Q: Which surface of the target does the binder cover? The target is a thiamine phosphate synthase/TenI domain-containing protein from Pseudomonadota, and the binder is a 67-residue minibinder.

Target sequence: MAFDLSLYLVTDAALCDAYGLEQTVEAAVSGGVTIVQLRDKHASDEHMTAQAKRLKTLLAGTGVPLIINDRLQVALESQADGLHVGQSDAAVHEARIAMGKDAIIGLSINTLAQLQAAPVELLNYVGLARSSPPLANKTTLNPLALMDSRN

Starting binder: MEEYKEAIKEGVKAAREEFEKDPDAFFEKHGDEGWFNVDLKTGEESAVAAVLMDDDKPYIAVAKPAQ

A: It covers a helical face and exposed strand edges. The binder's first helix lies along target Q23 to G31. Its first strand pairs with target V126 and L128, its second with target Y8 and V10, and its second helix reaches target R130. All structures and binding effects here are computed, not measured. Each design is compared with its parent, the best design so far.

Q: What's the predicted binding verdict on V38A with L40F?

A: Unfavorable: weaker binding is expected. In the parent, binder V38 hydrogen-bonds through its backbone to target V126, and loop residue L40 nestles among target V120, L123, Y125 and V126. The variant has no reliable placement. Alanine may leave a gap or phenylalanine may crowd its neighbors, but the two effects can't be separated.

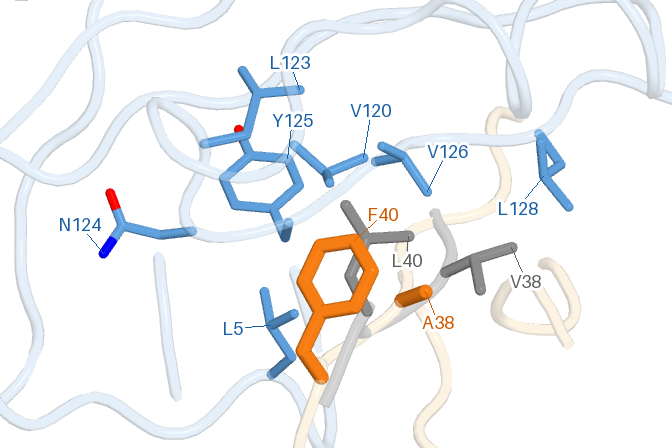
Binder L40F and V38A near target V120, L123, Y125 and V126, with old side chains gray, new ones orange and target residues blue. Here and below, any dashes link polar atoms that lie close in one sampled model; only those that persist from model to model count as bonds in the text.

Q: Does the model have L52K favoring binding or disfavoring it?

A: Favoring it, so this becomes the parent. On the binder's second strand, L52 has no lasting contact with the target, and lysine only grazes target L15. Elsewhere, binder D39 and V48 gain contacts with target L5 and Y8, while binder K13 loses a backbone hydrogen bond. The benefit may be indirect, since the lysine's own contact explains little.

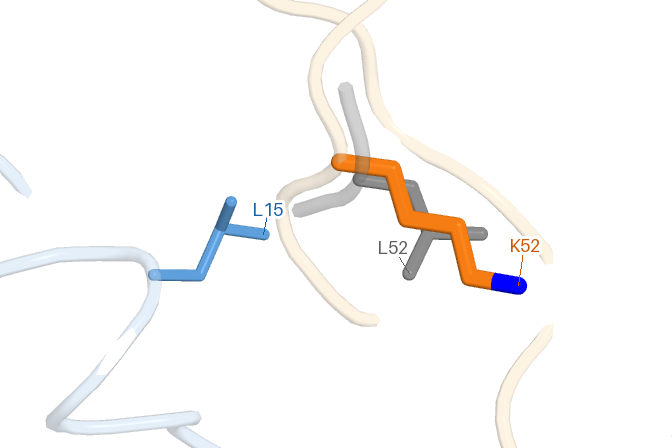
Binder L52K beside target L15.

Q: Is A66S predicted to weaken or strengthen binding?

A: Neither; it's steady, and the parent stays. This position in the binder's tail just brushes target R39, and serine adds only a faint touch on target S108. A salt bridge appears between binder E45 and target R130, without evident benefit.

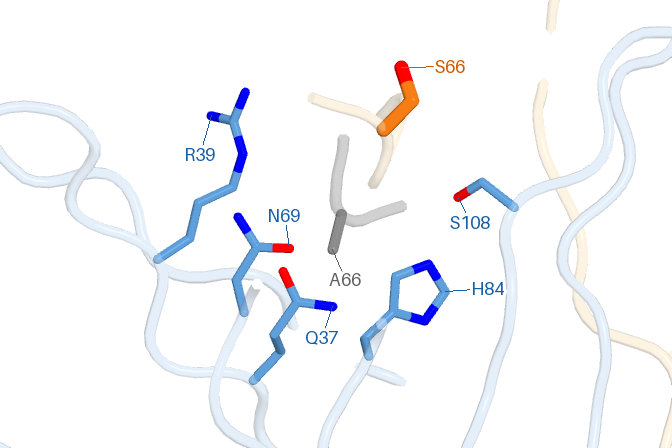
Binder A66S with target Q37, R39, N69, H84 and S108.

Q: Is the design with Y4L, W35N and K64L expected to keep, gain or lose binding?

A: Likely to lose a great deal, and its position on the target becomes uncertain. In the parent, Y4 on the first helix touches target Y19 and hydrogen-bonds to target T24, W35 on the first strand covers target G127 to A129, and K64 has no regular partner. Two aromatic side chains go at once, but no single mutation can be blamed.

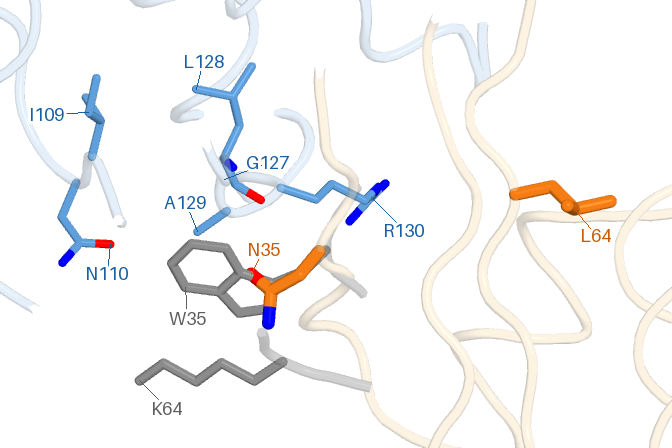
Binder W35N and K64L, with target I109, N110 and G127 to R130.

Q: Does modelled binding get worse or better with Y4F and Q67R?

A: Worse, most likely, and no dependable bound structure emerges. Phenylalanine lacks the hydroxyl with which binder Y4 can hydrogen-bond to target T24. At the binder's tip, Q67 skims target R39, so arginine there could bring like charges together. Either might contribute.

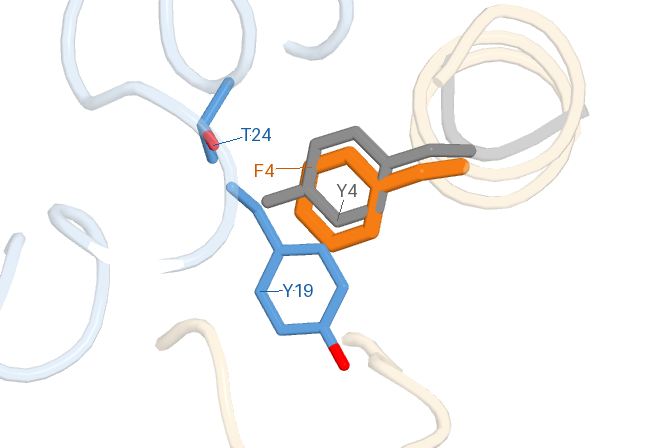
Binder Y4F beside target Y19 and T24.

Q: A49V: keep or toss, going by predicted binding?

A: Keep; predicted binding improves greatly, making this the parent. Binder A49, on the second strand, already forms backbone hydrogen bonds with target Y8 and V10. Valine retains them and adds side-chain contact with target L7 and L9. Its branched, nonpolar shape suits a strand and probably fills space that alanine leaves empty. Binder D24 also gains a salt bridge with target R130.

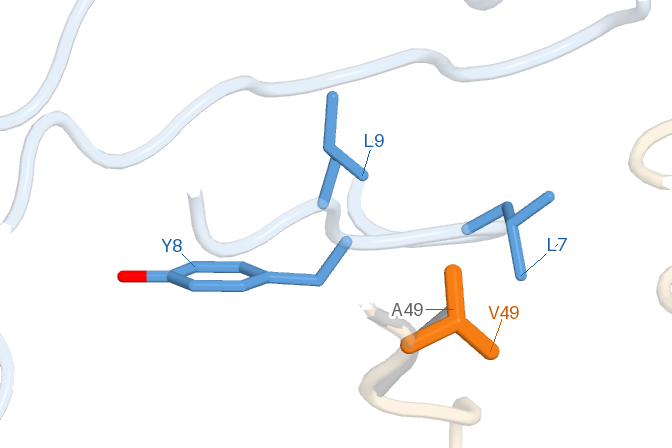
Binder A49V against target L7, Y8 and L9.

Q: What's the computed verdict on Y4R?

A: Indifferent: no real change, so the parent stands. Arginine gives up the tyrosine's hydrogen bond to target T24 and rests against target Y19 instead. Binder M1 loses contacts, while binder R16 and K64 gain some. The bond to target T24 appears dispensable in this parent.

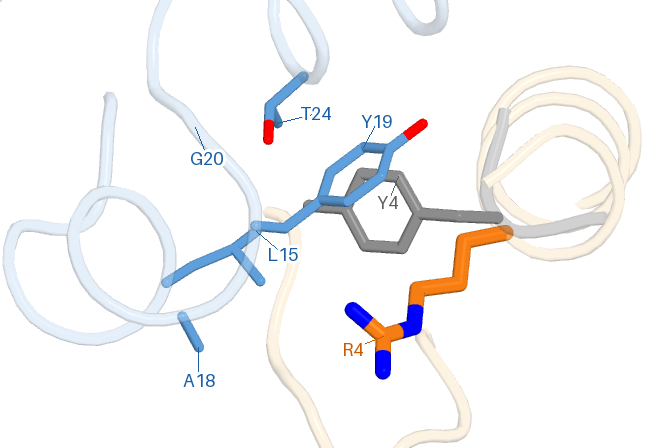
Binder Y4R with target L15, Y19 and T24.

Q: Do I8W, N37L and V48L together favor or disfavor binding in the prediction?

A: They strongly disfavor it, and the model can't settle on a placement. In the parent, I8 on the first helix fits against target T24, A27 and A28, while strand residues N37 and V48 meet target L5 and Y125, and target Y8, respectively. Tryptophan may be too bulky between the helices, though the strand mutations could be responsible too.

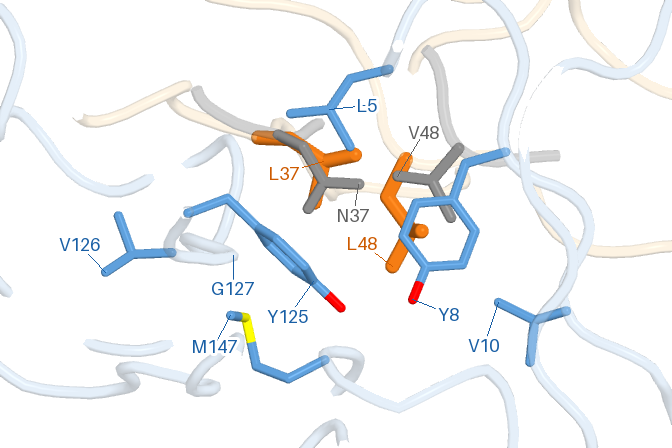
Binder N37L and V48L near target L5, Y8, V10 and Y125.

Q: Are V12A, K13R and L40I expected to weaken or strengthen binding?

A: Strengthen it, and all three pass into the new parent. On the first helix, V12 touches target A28 and G31 to V33, whereas alanine meets only target G31. Binder R13 restores the backbone hydrogen bond to that glycine, and I40 keeps most of the leucine's contacts. A smaller residue 12 might let the helix sit closer, but no mutation is isolated here.

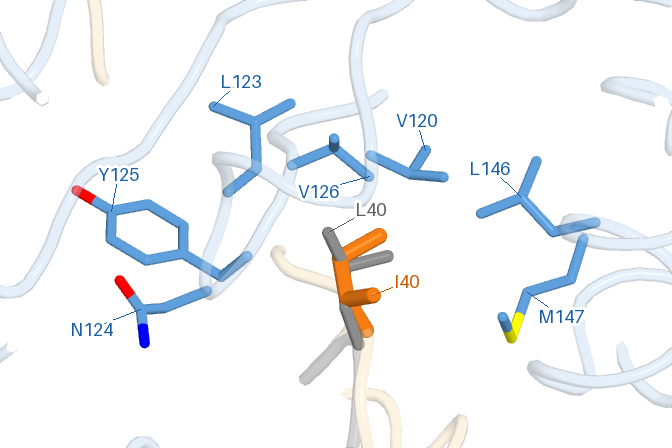
Binder L40I among target V120 and L123 to V126.

Q: Should a design with K9L and A12L keep, gain or lose predicted binding?

A: Likely to lose it, by a wide margin. Binder L9 keeps the lysine's contact with target S30 but not G31, while binder L12 spreads onto target L7, A28 and V33. Further up the helix, binder K5 loses its salt bridge with target E26, and binder Y4 its packing against target T24. Extra bulk may shift the helix, although either mutation could be responsible.

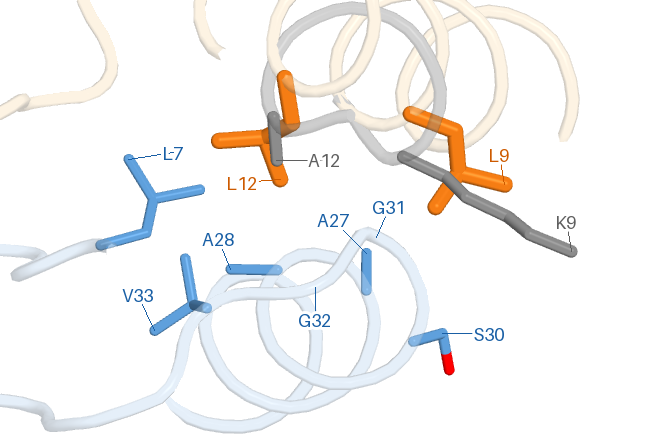
Binder A12L and K9L facing target L7, A27, A28 and S30 to V33.

Q: Does computed binding get worse or better with Y4R in the present parent?

A: Most likely neither, and the parent is retained. Arginine again touches target Y19 and lets go of target T24. Binder K5 loses its links to target Q23 and E26, while binder E33 and K64 gain hydrogen bonds to target S131 and R39. This end of the helix seems able to trade contacts at little cost.

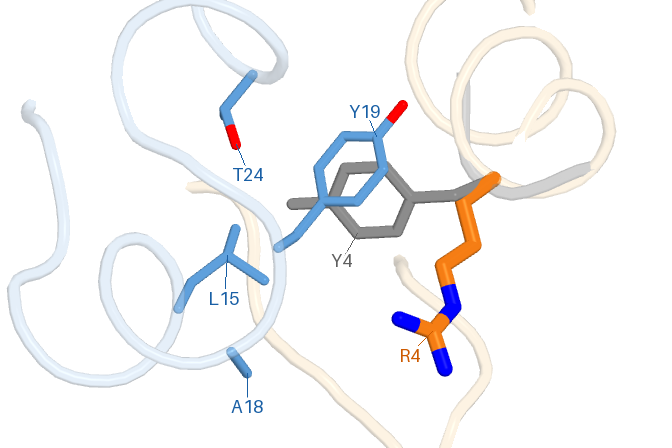
Binder Y4R near target L15, A18, Y19 and T24.

Q: F27E: keep or toss, on modelled binding?

A: Toss; predicted binding worsens sharply, with no trustworthy complex. Binder F27, on the second helix, lies against target R130. Glutamate might seem a natural partner for arginine, but the result suggests the ring matters more, perhaps as a flat surface for that side chain or as support for the binder's own fold.

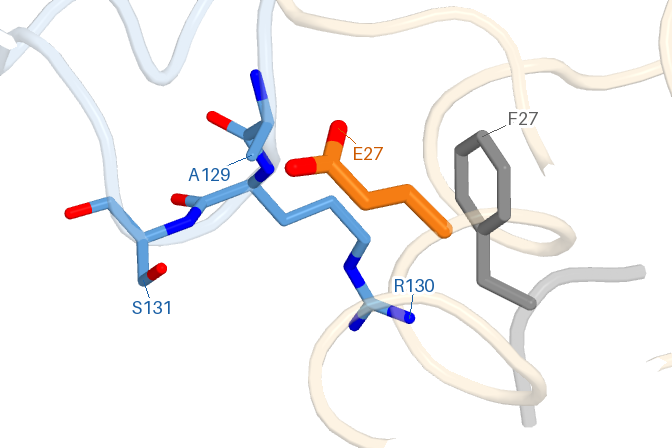
Binder F27E, with the variant laid onto the earlier design's pose, near target A129, R130 and S131.

Q: What's the expected binding verdict on I40L, S46A and P65L?

A: Indifferent: no real change, so none is adopted. Binder L40 touches the same target residues as isoleucine. Binder A46 stays against target L5 and S6 but loses the serine's hydrogen bond. In the tail, L65 trades the proline's contacts with target Q37 and H84 for target A129. Each may be tolerated, or their effects may cancel.

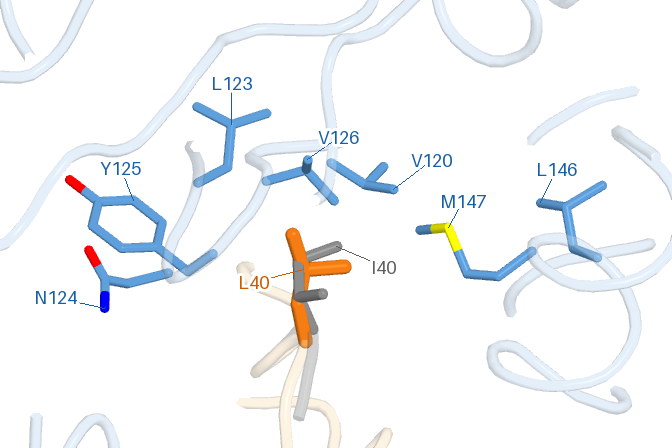
Binder I40L with target V120 and L123 to V126.

Q: Are W35D and P65I predicted to favor binding or disfavor it?

A: Favor it, and both enter the parent. Binder D35 keeps only target L128 from the tryptophan's broad footprint. Binder I65 preserves the proline's contacts with target Q37 and H84, adds packing against target Y8, and hydrogen-bonds through its backbone to target R39, as binder K64 now does. A better-seated tail is a plausible explanation, though the credit can't be divided. The tryptophan is evidently not essential here.

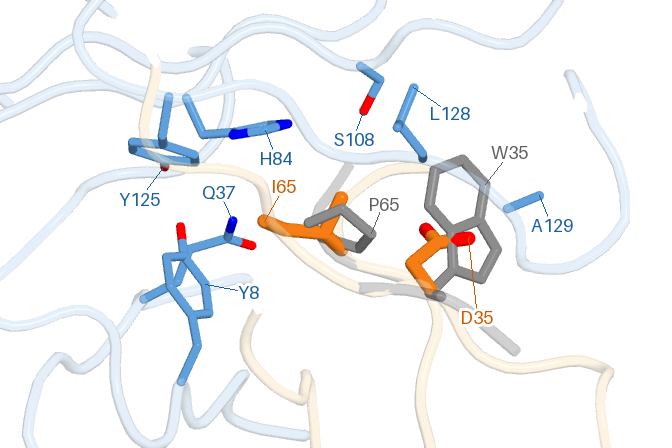
Binder P65I and W35D with target Y8, Q37, H84, S108 and L128.

Q: Does R13K weaken or strengthen binding in the model?

A: Neither; it holds steady, and arginine stays. Both residues make the same backbone hydrogen bond with target G31, which needs no particular side chain. That hints that K13R is not the source of the earlier gain.

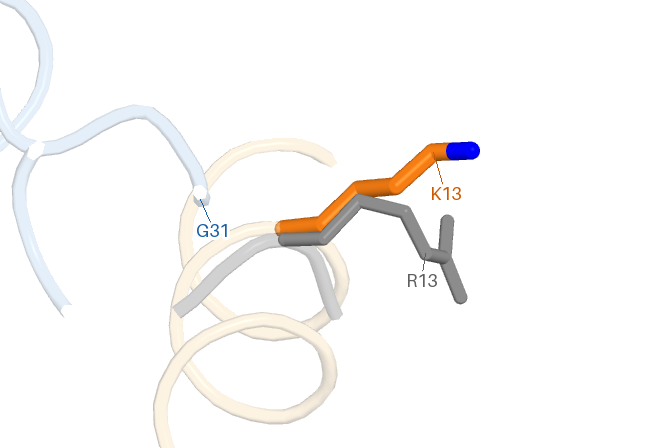
Binder R13K beside target G31.

Q: With D24L, V51L and Q67E, is binding expected to be kept, gained or lost?

A: Likely lost, to a large degree. Leucine at binder position 24 can't form the aspartate's salt bridge with target R130. On the second strand, L51 adds target L15 to the valine's contact with target T24, while binder I8 loses that threonine. Binder E67 remains only loosely near target R39 and K41. The missing charge pair and crowding at position 51 are both plausible causes.

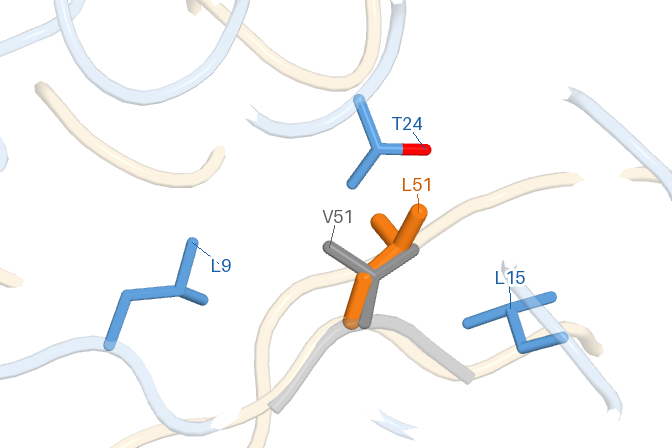
Binder V51L with target L9, L15 and T24.

Q: Which design comes out best overall?

A: The one carrying V12A, K13R, W35D, L40I, A49V, L52K and P65I. Its modelled interface is confident, and it is predicted to bind far better than the starting design.

Final binder: MEEYKEAIKEGARAAREEFEKDPDAFFEKHGDEGDFNVDIKTGEESAVVAVKMDDDKPYIAVAKIAQ

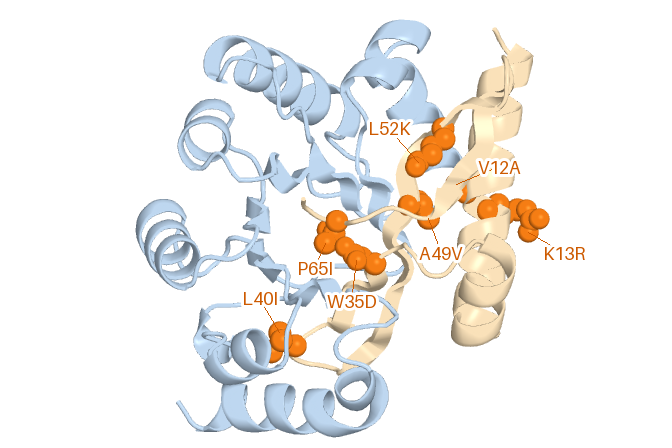
The whole final complex, with the target pale blue, the binder pale orange and side chains that differ from the start as orange spheres.

Q: What does this target want from a binder?

A: The predictions favor strand pairing backed by well-fitted nonpolar side chains. Binder F36, V38 and I40 make backbone bonds to target L128, V126 and N124, while binder A47 and V49 pair with target Y8 and V10. Valine at 49, against target L7 and L9, is the clearest single gain. Isoleucine or leucine suits binder position 40, and lysine is preferred to leucine at 52.

Along the target's helix, the favored design has binder I8 and a small residue at 12, with some latitude at 4 and 13. Near target R130, it has an aromatic ring at binder position 27 and an acid at 24. Isoleucine at 65 seats the tail against target Y8 and H84.

The predictions argue most directly against glutamate at binder position 27. Added bulk at 8, 12 or 51, phenylalanine at 40 and removal of the charge at 24 also warrant caution, though each appears only alongside other mutations.